# Designing a minibinder for a Rhizobiaceae cupin domain-containing protein

Target sequence: MTVFSYIKDNRSEDGWMEFDPAQNGARNIIGNFSAKSRIDFTGDNVVAGEYVQAPASAIITWPFTEHAFVLEGSVTIKDLETGKSATYGVGDGWIIKQGSETEWTVTETFRKAFFLHSA

Starting minibinder sequence: MRRRYHISYEALRMVFSMFVNVSDEELREAYEENRDLFSDGTSDSPAELLAAFYFELEEKYGNTNESVRRFFERVLDRQ

In silico complex, binder last:
């Protein structure tokens, strides 16, 4: 196991894989949902890495619990169970429980660091 | 080789369900057939283990995600 650094001004362009939102719980996609993920760490029930997305929106049923922080841009997340909505910018983050349904809206190039857990 | 990297089935399912179009049944079958990839201490990188398994999946079931294939080809060529 090594230390994985997430340094904004020293980013790797290597290891990015195209991410299909429809395969990952998204529906009602609006816009050209172009996304990539890089997997930096795996454990027994955990995966961590980074994600980048162009402007687009979708309704997402979350396949995994996600703990994440915004590295670039912003995203608006509406919790469809409660109706509460918030916009998250650089330095903000969330925990979204596996199975949650959200409206997920990105209006500018967006980047997050994520840690996923599967129950 | 200094270290052994262990990846559970659930971690593989998490990663491959995000990027590769295979069913849960196909993925489980391929994992069981290839368990020796994950108990060998010949790799010190999770990316190399994922790449090796990806090519076993592709050989058995095919692949429709070209960017994933290119990524894993580069992972194996960097050594």
């Amino acid at each position: 196991m090594t230390v994985f650094s997430y340094i904004k001004d020293n980013r790797s362009e290597d290891g990015w894989m195209e991410f299909d939102p429809a395969q990952n719980g998204a529906r009602n996609i609006i816009g050209n949902f172009s996304a990539k993920s890089r997997i930096d760490f795996t454990g027994d029930n955990v995966v961590a890495g980074e994600y980048v997305q162009a402007p687009a929106s979708a309704i997402i049923t979350w396949p995994f619990t996600e703990h994440a922080f915004v590295l670039e841009g912003s995203v608006t997340i509406k919790d469809l169970e409660t109706g509460k909505s918030a916009t998250y910018g650089v330095g903000d983050g969330w925990i979204i429980k596996q199975g949650s349904e959200t409206e997920w809206t990105v209006t500018e190039t967006f980047r997050k660091a994520f840690f996923l857990h599967s129950a | 080789m200094r270290r052994r990297y262990h990846i559970s089935y659930e971690a593989l399912r998490m990663v491959f369900s995000m990027f590769v179009n295979v069913s849960d049944e196909e993925l489980r079958e391929a994992y069981e057939e290839n368990r020796d990839l994950f108990s060998d201490g010949t790799s010190d990188s999770p990316a190399e283990l994922l790449a090796a398994f990806y090519f076993e999946l592709e050989e058995k079931y095919g692949n429709t995600n070209e960017s994933v294939r290119r990524f894993f080809e580069r992972v194996l060529d960097r050594q």

All structures and binding changes described here are computer predictions, not laboratory measurements.

## Helices 3 and 4 and a nearby loop

Problem: Is p.Phe71Tyr predicted to make the binder bind the target better? Phe71 lies in binder helix 4, and its contacts are unknown because the starting design cannot be placed reliably on the target.

Solution: Yes, predicted binding goes up, and this variant becomes the parent sequence, the best so far and the basis of the next step. Tyr71 rests against target Gly15 and Met17. The added hydroxyl may suit a partly exposed position while the ring covers the methionine, though no hydrogen bond appears to explain the gain.

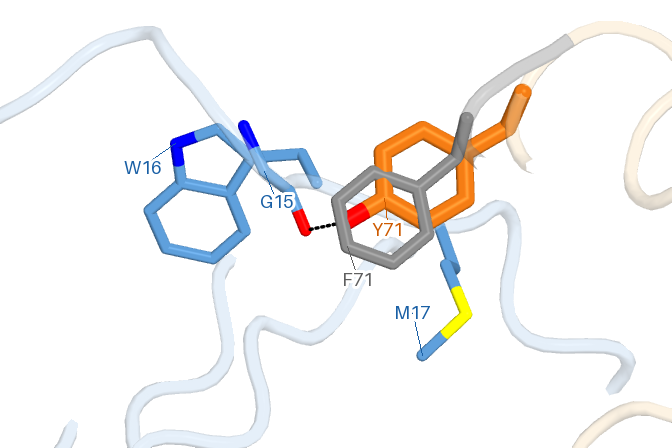
Binder p.Phe71Tyr beside target Gly15, Trp16 and Met17, with the old side chain gray, the new one orange and target residues blue. Only one of the repeated predictions is pictured each time, with dashes for its possible hydrogen bonds; the discussion ignores those that don't recur across predictions.

Problem: Does the variant with p.Asn21Pro, p.Pro46Leu and p.Ala47Gln lose predicted affinity? Binder loop residue Asn21 grazes target Gln23. In helix 3, Pro46 lies against target Asp40, and Ala47 makes no lasting contact.

Solution: No, it gains predicted affinity, and all three mutations enter the parent sequence. Pro21 still grazes Gln23, Leu46 lies against target Phe41 and Thr42, and Gln47 hydrogen-bonds to the backbone of target Ile39. Binder Tyr71 also reaches target Asp14, while binder Thr42 and Ser43 let go of target Phe41 and Thr42, respectively. The nonpolar contact and new hydrogen bond plausibly help, but no single mutation can be credited.

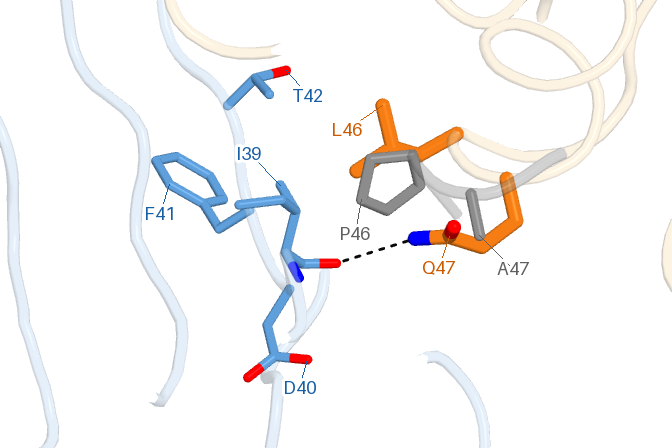
Binder p.Pro46Leu and p.Ala47Gln beside target Ile39, Asp40, Phe41 and Thr42.

Problem: Is predicted binding increased, decreased or unchanged by p.Phe53Ile? Phe53, in binder helix 3, has no regular partner on the target.

Solution: Decreased, so the parent sequence stays. Ile53 has no partner either. Binder Met18 gains contacts with target Asp20 and Phe114 but loses its hydrogen bond to Asn24, while binder Leu46 leaves Phe41 and Tyr71 leaves Asp14. The aromatic ring may support the fold that positions these residues.

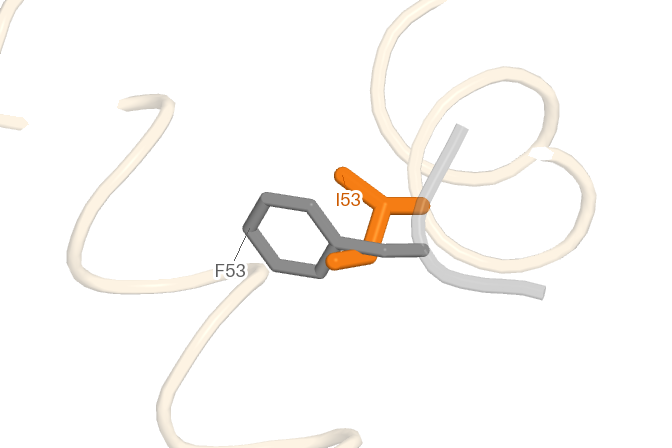
Binder p.Phe53Ile, with no target residue near enough to draw.

Problem: Do p.Pro21Asn, p.Leu46Pro, p.Leu57Phe and p.Tyr71Phe together make a weaker predicted binder? Binder Pro21 grazes target Gln23, Leu46 meets Phe41 and Thr42, and Tyr71 meets Asp14, Gly15 and Met17. Leu57, in helix 3, forms no persistent contact.

Solution: Yes, a much weaker one in the prediction, and the set is dropped. The binder no longer settles into a reliable position. Three of the mutations restore starting residues, including the Phe71 whose replacement helped earlier, but this step cannot separate their effects.

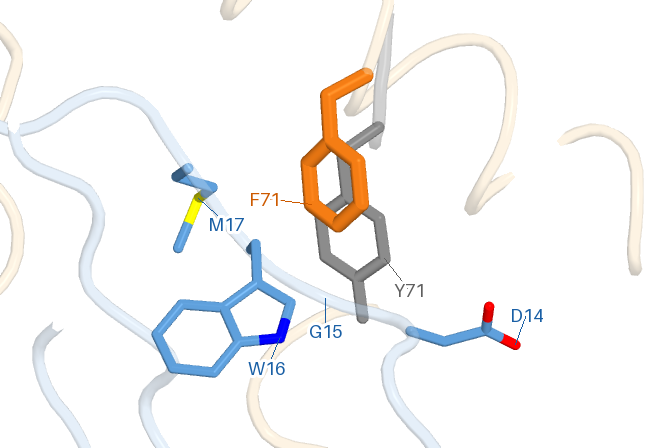
Binder p.Tyr71Phe beside target Asp14, Gly15, Trp16 and Met17.

Problem: Does p.Leu76Arg improve predicted binding? Leu76 belongs to binder helix 4 and does not consistently touch the target.

Solution: No, predicted binding stays about the same, and the parent sequence keeps leucine. Arg76 also stays clear of the target, which probably explains why a new charge matters so little.

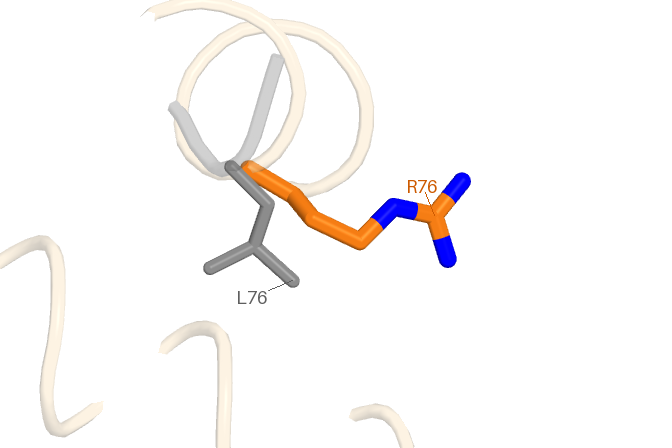
Binder p.Leu76Arg, with no target residue within drawing range.

## Around target residues 39–44 and Gln23

Problem: Is the p.Leu46Tyr variant expected to lose affinity? Leu46, in binder helix 3, sits against target Phe41 and Thr42.

Solution: Yes, much of the predicted affinity is lost, and Leu46 stays. The complex becomes too uncertain to assign contacts. Tyrosine's long, rigid, polar-tipped side chain may not fit the space that leucine occupies.

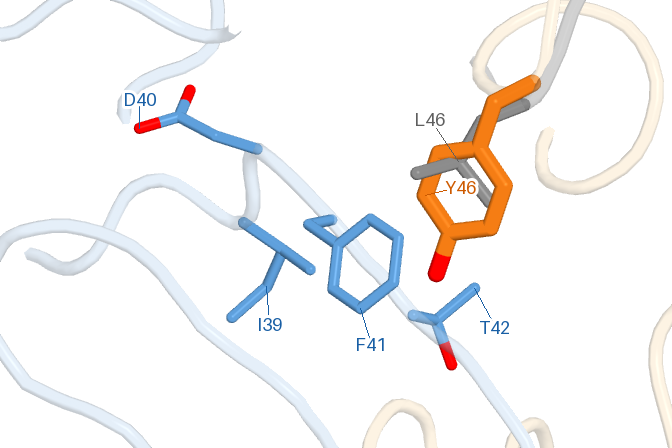
Binder p.Leu46Tyr beside target Ile39, Asp40, Phe41 and Thr42.

Problem: How does p.Val20Ala affect predicted binding: increased, decreased or unchanged? Val20 lies in the loop after binder helix 1, where its backbone hydrogen-bonds to target Gln23.

Solution: Greatly decreased, with no dependable placement on the target, so the mutation is discarded. Alanine has the same backbone groups, so that bond alone does not explain the result. Valine's branched side chain may hold the loop in shape.

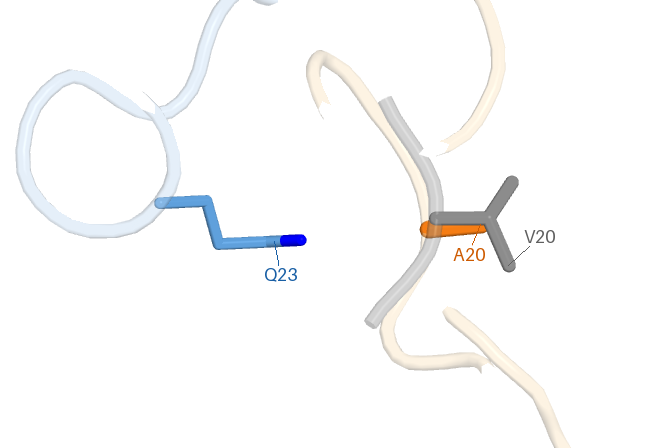
Binder p.Val20Ala beside target Gln23.

Problem: Do p.Leu12Ala, p.Ser39Ala, p.Thr42Gly and p.Asp44Ser together weaken predicted binding? Binder Leu12 is in helix 1, Ser39 in helix 2, and Thr42 and Asp44 in the following loop. None keeps a hold on the target.

Solution: No, predicted binding is stronger, and all four join the parent sequence. The new residues make no lasting target contacts either, so contacts do not explain the gain. An effect on the binder's own shape is possible, but cannot be traced to any one mutation.

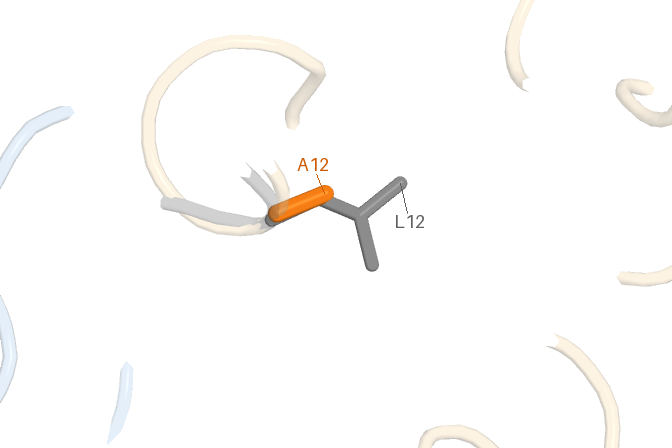
Binder p.Leu12Ala, with no target residue close enough to show.

Problem: Does p.Ile7Gln make the modelled binding better? Ile7, in the loop before binder helix 1, leans on target Thr42.

Solution: No, the variant is predicted to bind worse and is set aside. Gln7 touches target Asp44 instead. Binder Ser8 loses its contact and hydrogen bond with Asp44, and Glu10 leaves target Asn45, although binder Met18 gains target Phe64 and Leu116, and Leu46 gains Gly43. Isoleucine's nonpolar bulk probably keeps the start of helix 1 aligned.

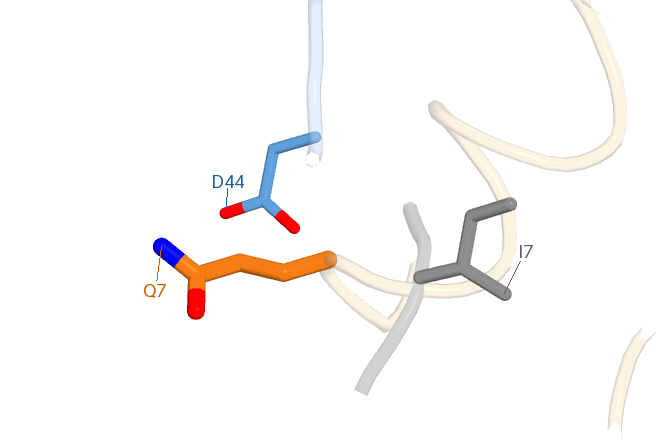
Binder p.Ile7Gln beside target Asp44, with the old binder overlaid on the new pose.

## Helix 1 and the contacts flanking it

Problem: Does p.Arg74Glu cost the binder predicted affinity? Arg74, in binder helix 4, forms a salt bridge with target Asp14.

Solution: Yes, predicted affinity falls, and the parent sequence retains Arg74. Glu74 puts a negative charge close to Asp14, likely replacing attraction with repulsion.

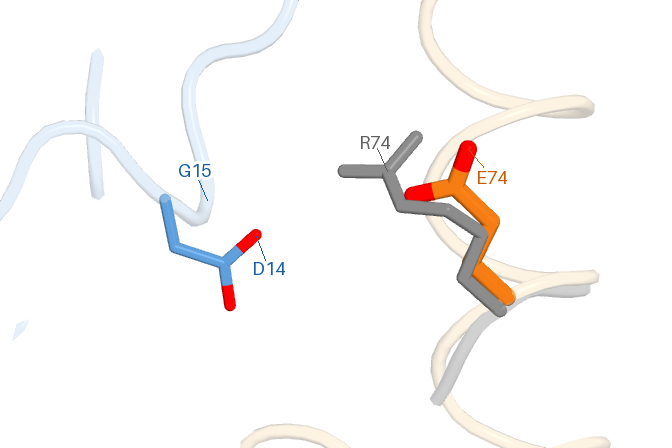
Binder p.Arg74Glu beside target Asp14 and Gly15.

Problem: Is predicted binding increased, decreased or unchanged by combining p.Met14Ala, p.Val20Phe and p.Gln47Ile? Met14, in binder helix 1, nestles among target Asn45, Val46, Val47, Phe64, Leu116, His117 and Ser118. The backbone of binder Val20 bonds to target Gln23, and Gln47 bonds to the backbone of target Ile39.

Solution: Sharply decreased, and none is kept. No trustworthy binding arrangement emerges. Alanine would leave the methionine's pocket mostly empty, phenylalanine could crowd the loop, and isoleucine cannot make a side-chain hydrogen bond. Any of these could contribute.

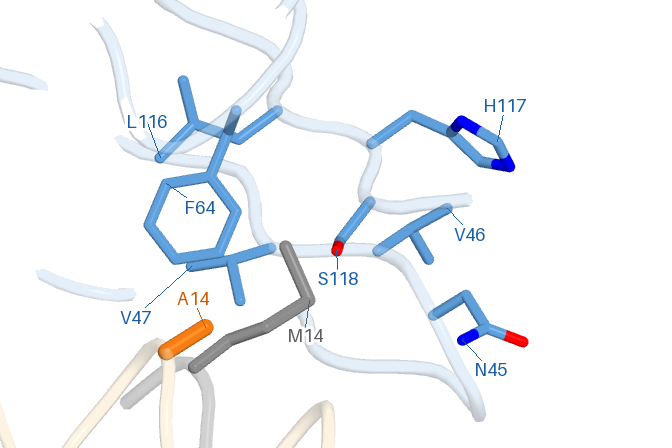
Binder p.Met14Ala beside target Asn45, Val46, Val47, Phe64, Leu116, His117 and Ser118.

Problem: Does p.Leu46Lys make this a weaker binder in the prediction? Binder Leu46 covers target Phe41 and Thr42 from helix 3.

Solution: Yes, it is predicted to be far weaker, and leucine remains. Lys46 only skims target Thr42 and Asp44. Helix 1 contacts shift too: binder Ala11 gains target Asp44 as Ser8 stops resting on it, Val15 leaves Val47, and Met18 trades Ile39 for Leu116. Taken with the tyrosine result, this suggests that the site prefers a moderately sized nonpolar side chain, even with an acidic residue nearby.

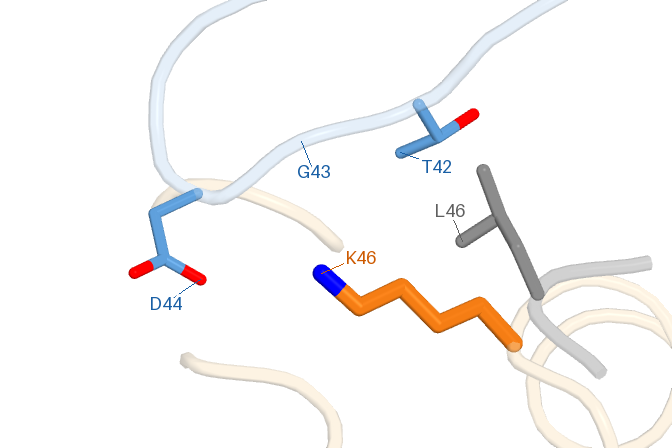
Binder p.Leu46Lys beside target Thr42, Gly43 and Asp44, with the old binder superposed on the new pose.

Problem: Is the binder expected to bind better with p.Met14Glu? Binder Met14 fills the pocket lined by target Val46, Val47, Phe64 and Leu116, also touching Asn45, His117 and Ser118.

Solution: No, predicted binding is far worse, and Met14 is retained. The binder's position becomes uncertain. Glutamate is nearly as long as methionine, but burying its charge in a largely hydrophobic pocket is probably costly. With the earlier alanine variant, this is consistent with a need for both bulk and nonpolar character.

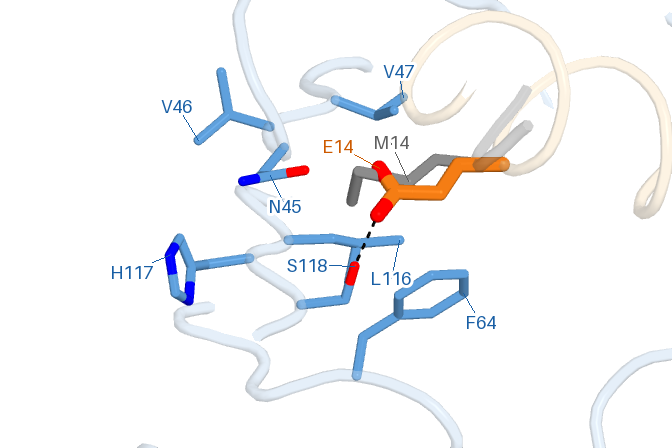
Binder p.Met14Glu beside target Asn45, Val46, Val47, Phe64, Leu116, His117 and Ser118.

Problem: Does the p.Ala11Leu variant lose modelled affinity? Ala11, in binder helix 1, lightly brushes target Thr42, Gly43, Asp44, Val46 and Val47.

Solution: Yes, the predicted loss is large, so alanine stays. Leu11 brushes the same residues except Asp44. Binder Ser8 loses its grip on Asp44 and Val15 leaves Val47, while Met18 picks up target Val47 and Leu116, and Leu50 picks up Thr42. The larger side chain probably wedges helix 1 out of its close fit.

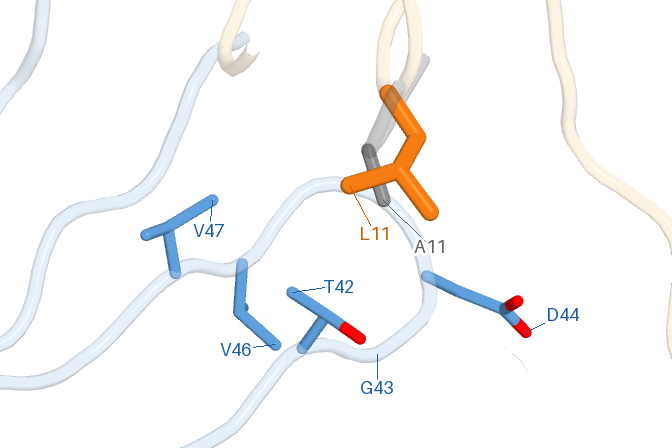
Binder p.Ala11Leu beside target Thr42, Gly43, Asp44, Val46 and Val47.

## The Glu18 edge and the binder's framework

Problem: Do p.Pro21Gly, p.Asn65Glu and p.Ser67Thr together leave predicted binding increased, decreased or unchanged? Binder Pro21 grazes target Gln23. Loop residue Asn65 and helix 4 residue Ser67 both hydrogen-bond to the backbone of target Glu18, and Ser67 also rests against that residue.

Solution: Strongly decreased, and the parent sequence is unaltered. Gly21 still grazes Gln23 and Thr67 still touches Glu18, but Glu65 disengages and both hydrogen bonds disappear. Their loss is a plausible cause, as are repulsion between the glutamates and a looser loop at Gly21. The individual effects remain unresolved.

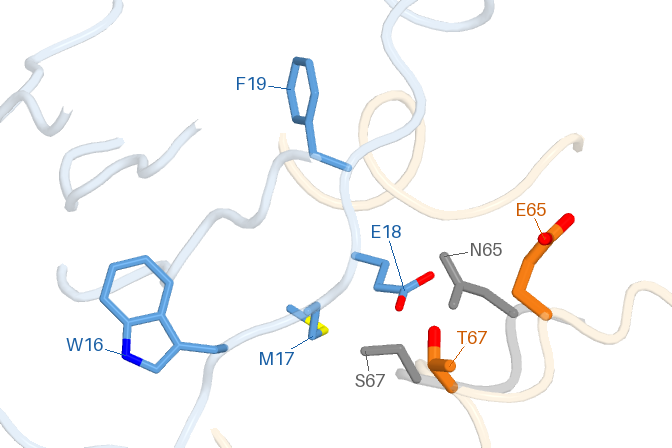
Binder p.Ser67Thr and p.Asn65Glu beside target Trp16, Met17, Glu18 and Phe19.

Problem: Is p.Ala30Val predicted to make a weaker binder? Ala30 sits in binder helix 2, without a regular target contact.

Solution: No, a stronger one is predicted, and it becomes the parent sequence. Val30 does not engage the target either, but binder Leu50 now meets target Ile39. The extra bulk may adjust how the helices sit together, bringing helix 3 closer.

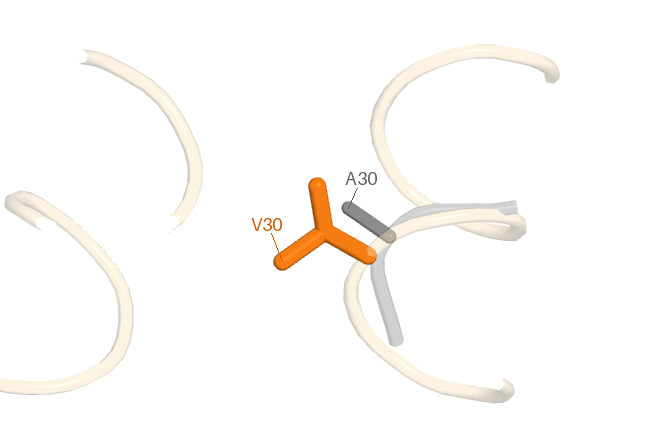
Binder p.Ala30Val, with no target residue near enough to appear.

## What this target wants from a binder

The best design carries p.Leu12Ala, p.Asn21Pro, p.Ala30Val, p.Ser39Ala, p.Thr42Gly, p.Asp44Ser, p.Pro46Leu, p.Ala47Gln and p.Phe71Tyr. It is predicted to bind far better than the starting design, with a confidently modelled interface.

Best sequence: MRRRYHISYEAARMVFSMFVPVSDEELREVYEENRDLFADGGSSSLQELLAAFYFELEEKYGNTNESVRRYFERVLDRQ

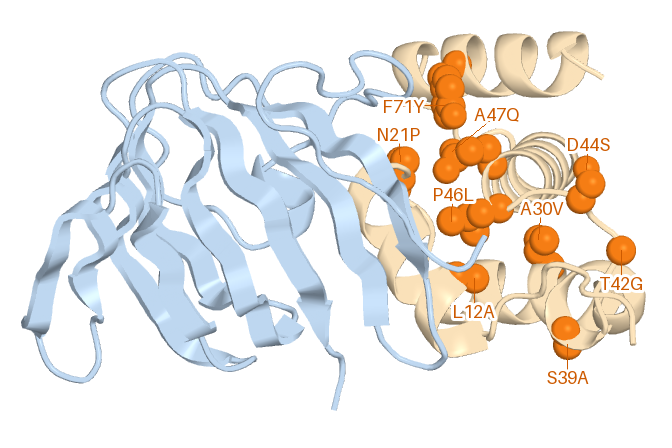
The whole complex, with the target pale blue, the binder pale orange and side chains that differ from the start as orange spheres.

Along binder helix 1, the predictions favor a long nonpolar side chain, Met14, in the pocket around target Val46, Val47, Phe64 and Leu116. They also favor a small residue at 11, with Ile7 and Val20 in the flanking loops. Binder Val15, Met18 and Phe19 add nonpolar contact around target Ile39, though no step varies them.

On helix 3, the predictions favor leucine at 46 against target Phe41 and Thr42. On helix 4, they favor tyrosine at 71 over target Gly15 and Met17, and a positive charge at 74 facing target Asp14. Binder Gln47, Asn65 and Ser67 hydrogen-bond to the backbone of target Ile39 or Glu18 and look worth keeping, although they change only in groups. Away from the interface, Val30 and Phe53 appear to help indirectly.

The predictions argue against a negative charge at binder position 14 or 74, extra bulk at 11, tyrosine or lysine at 46, glutamine at 7, and smaller side chains at 20 or 53.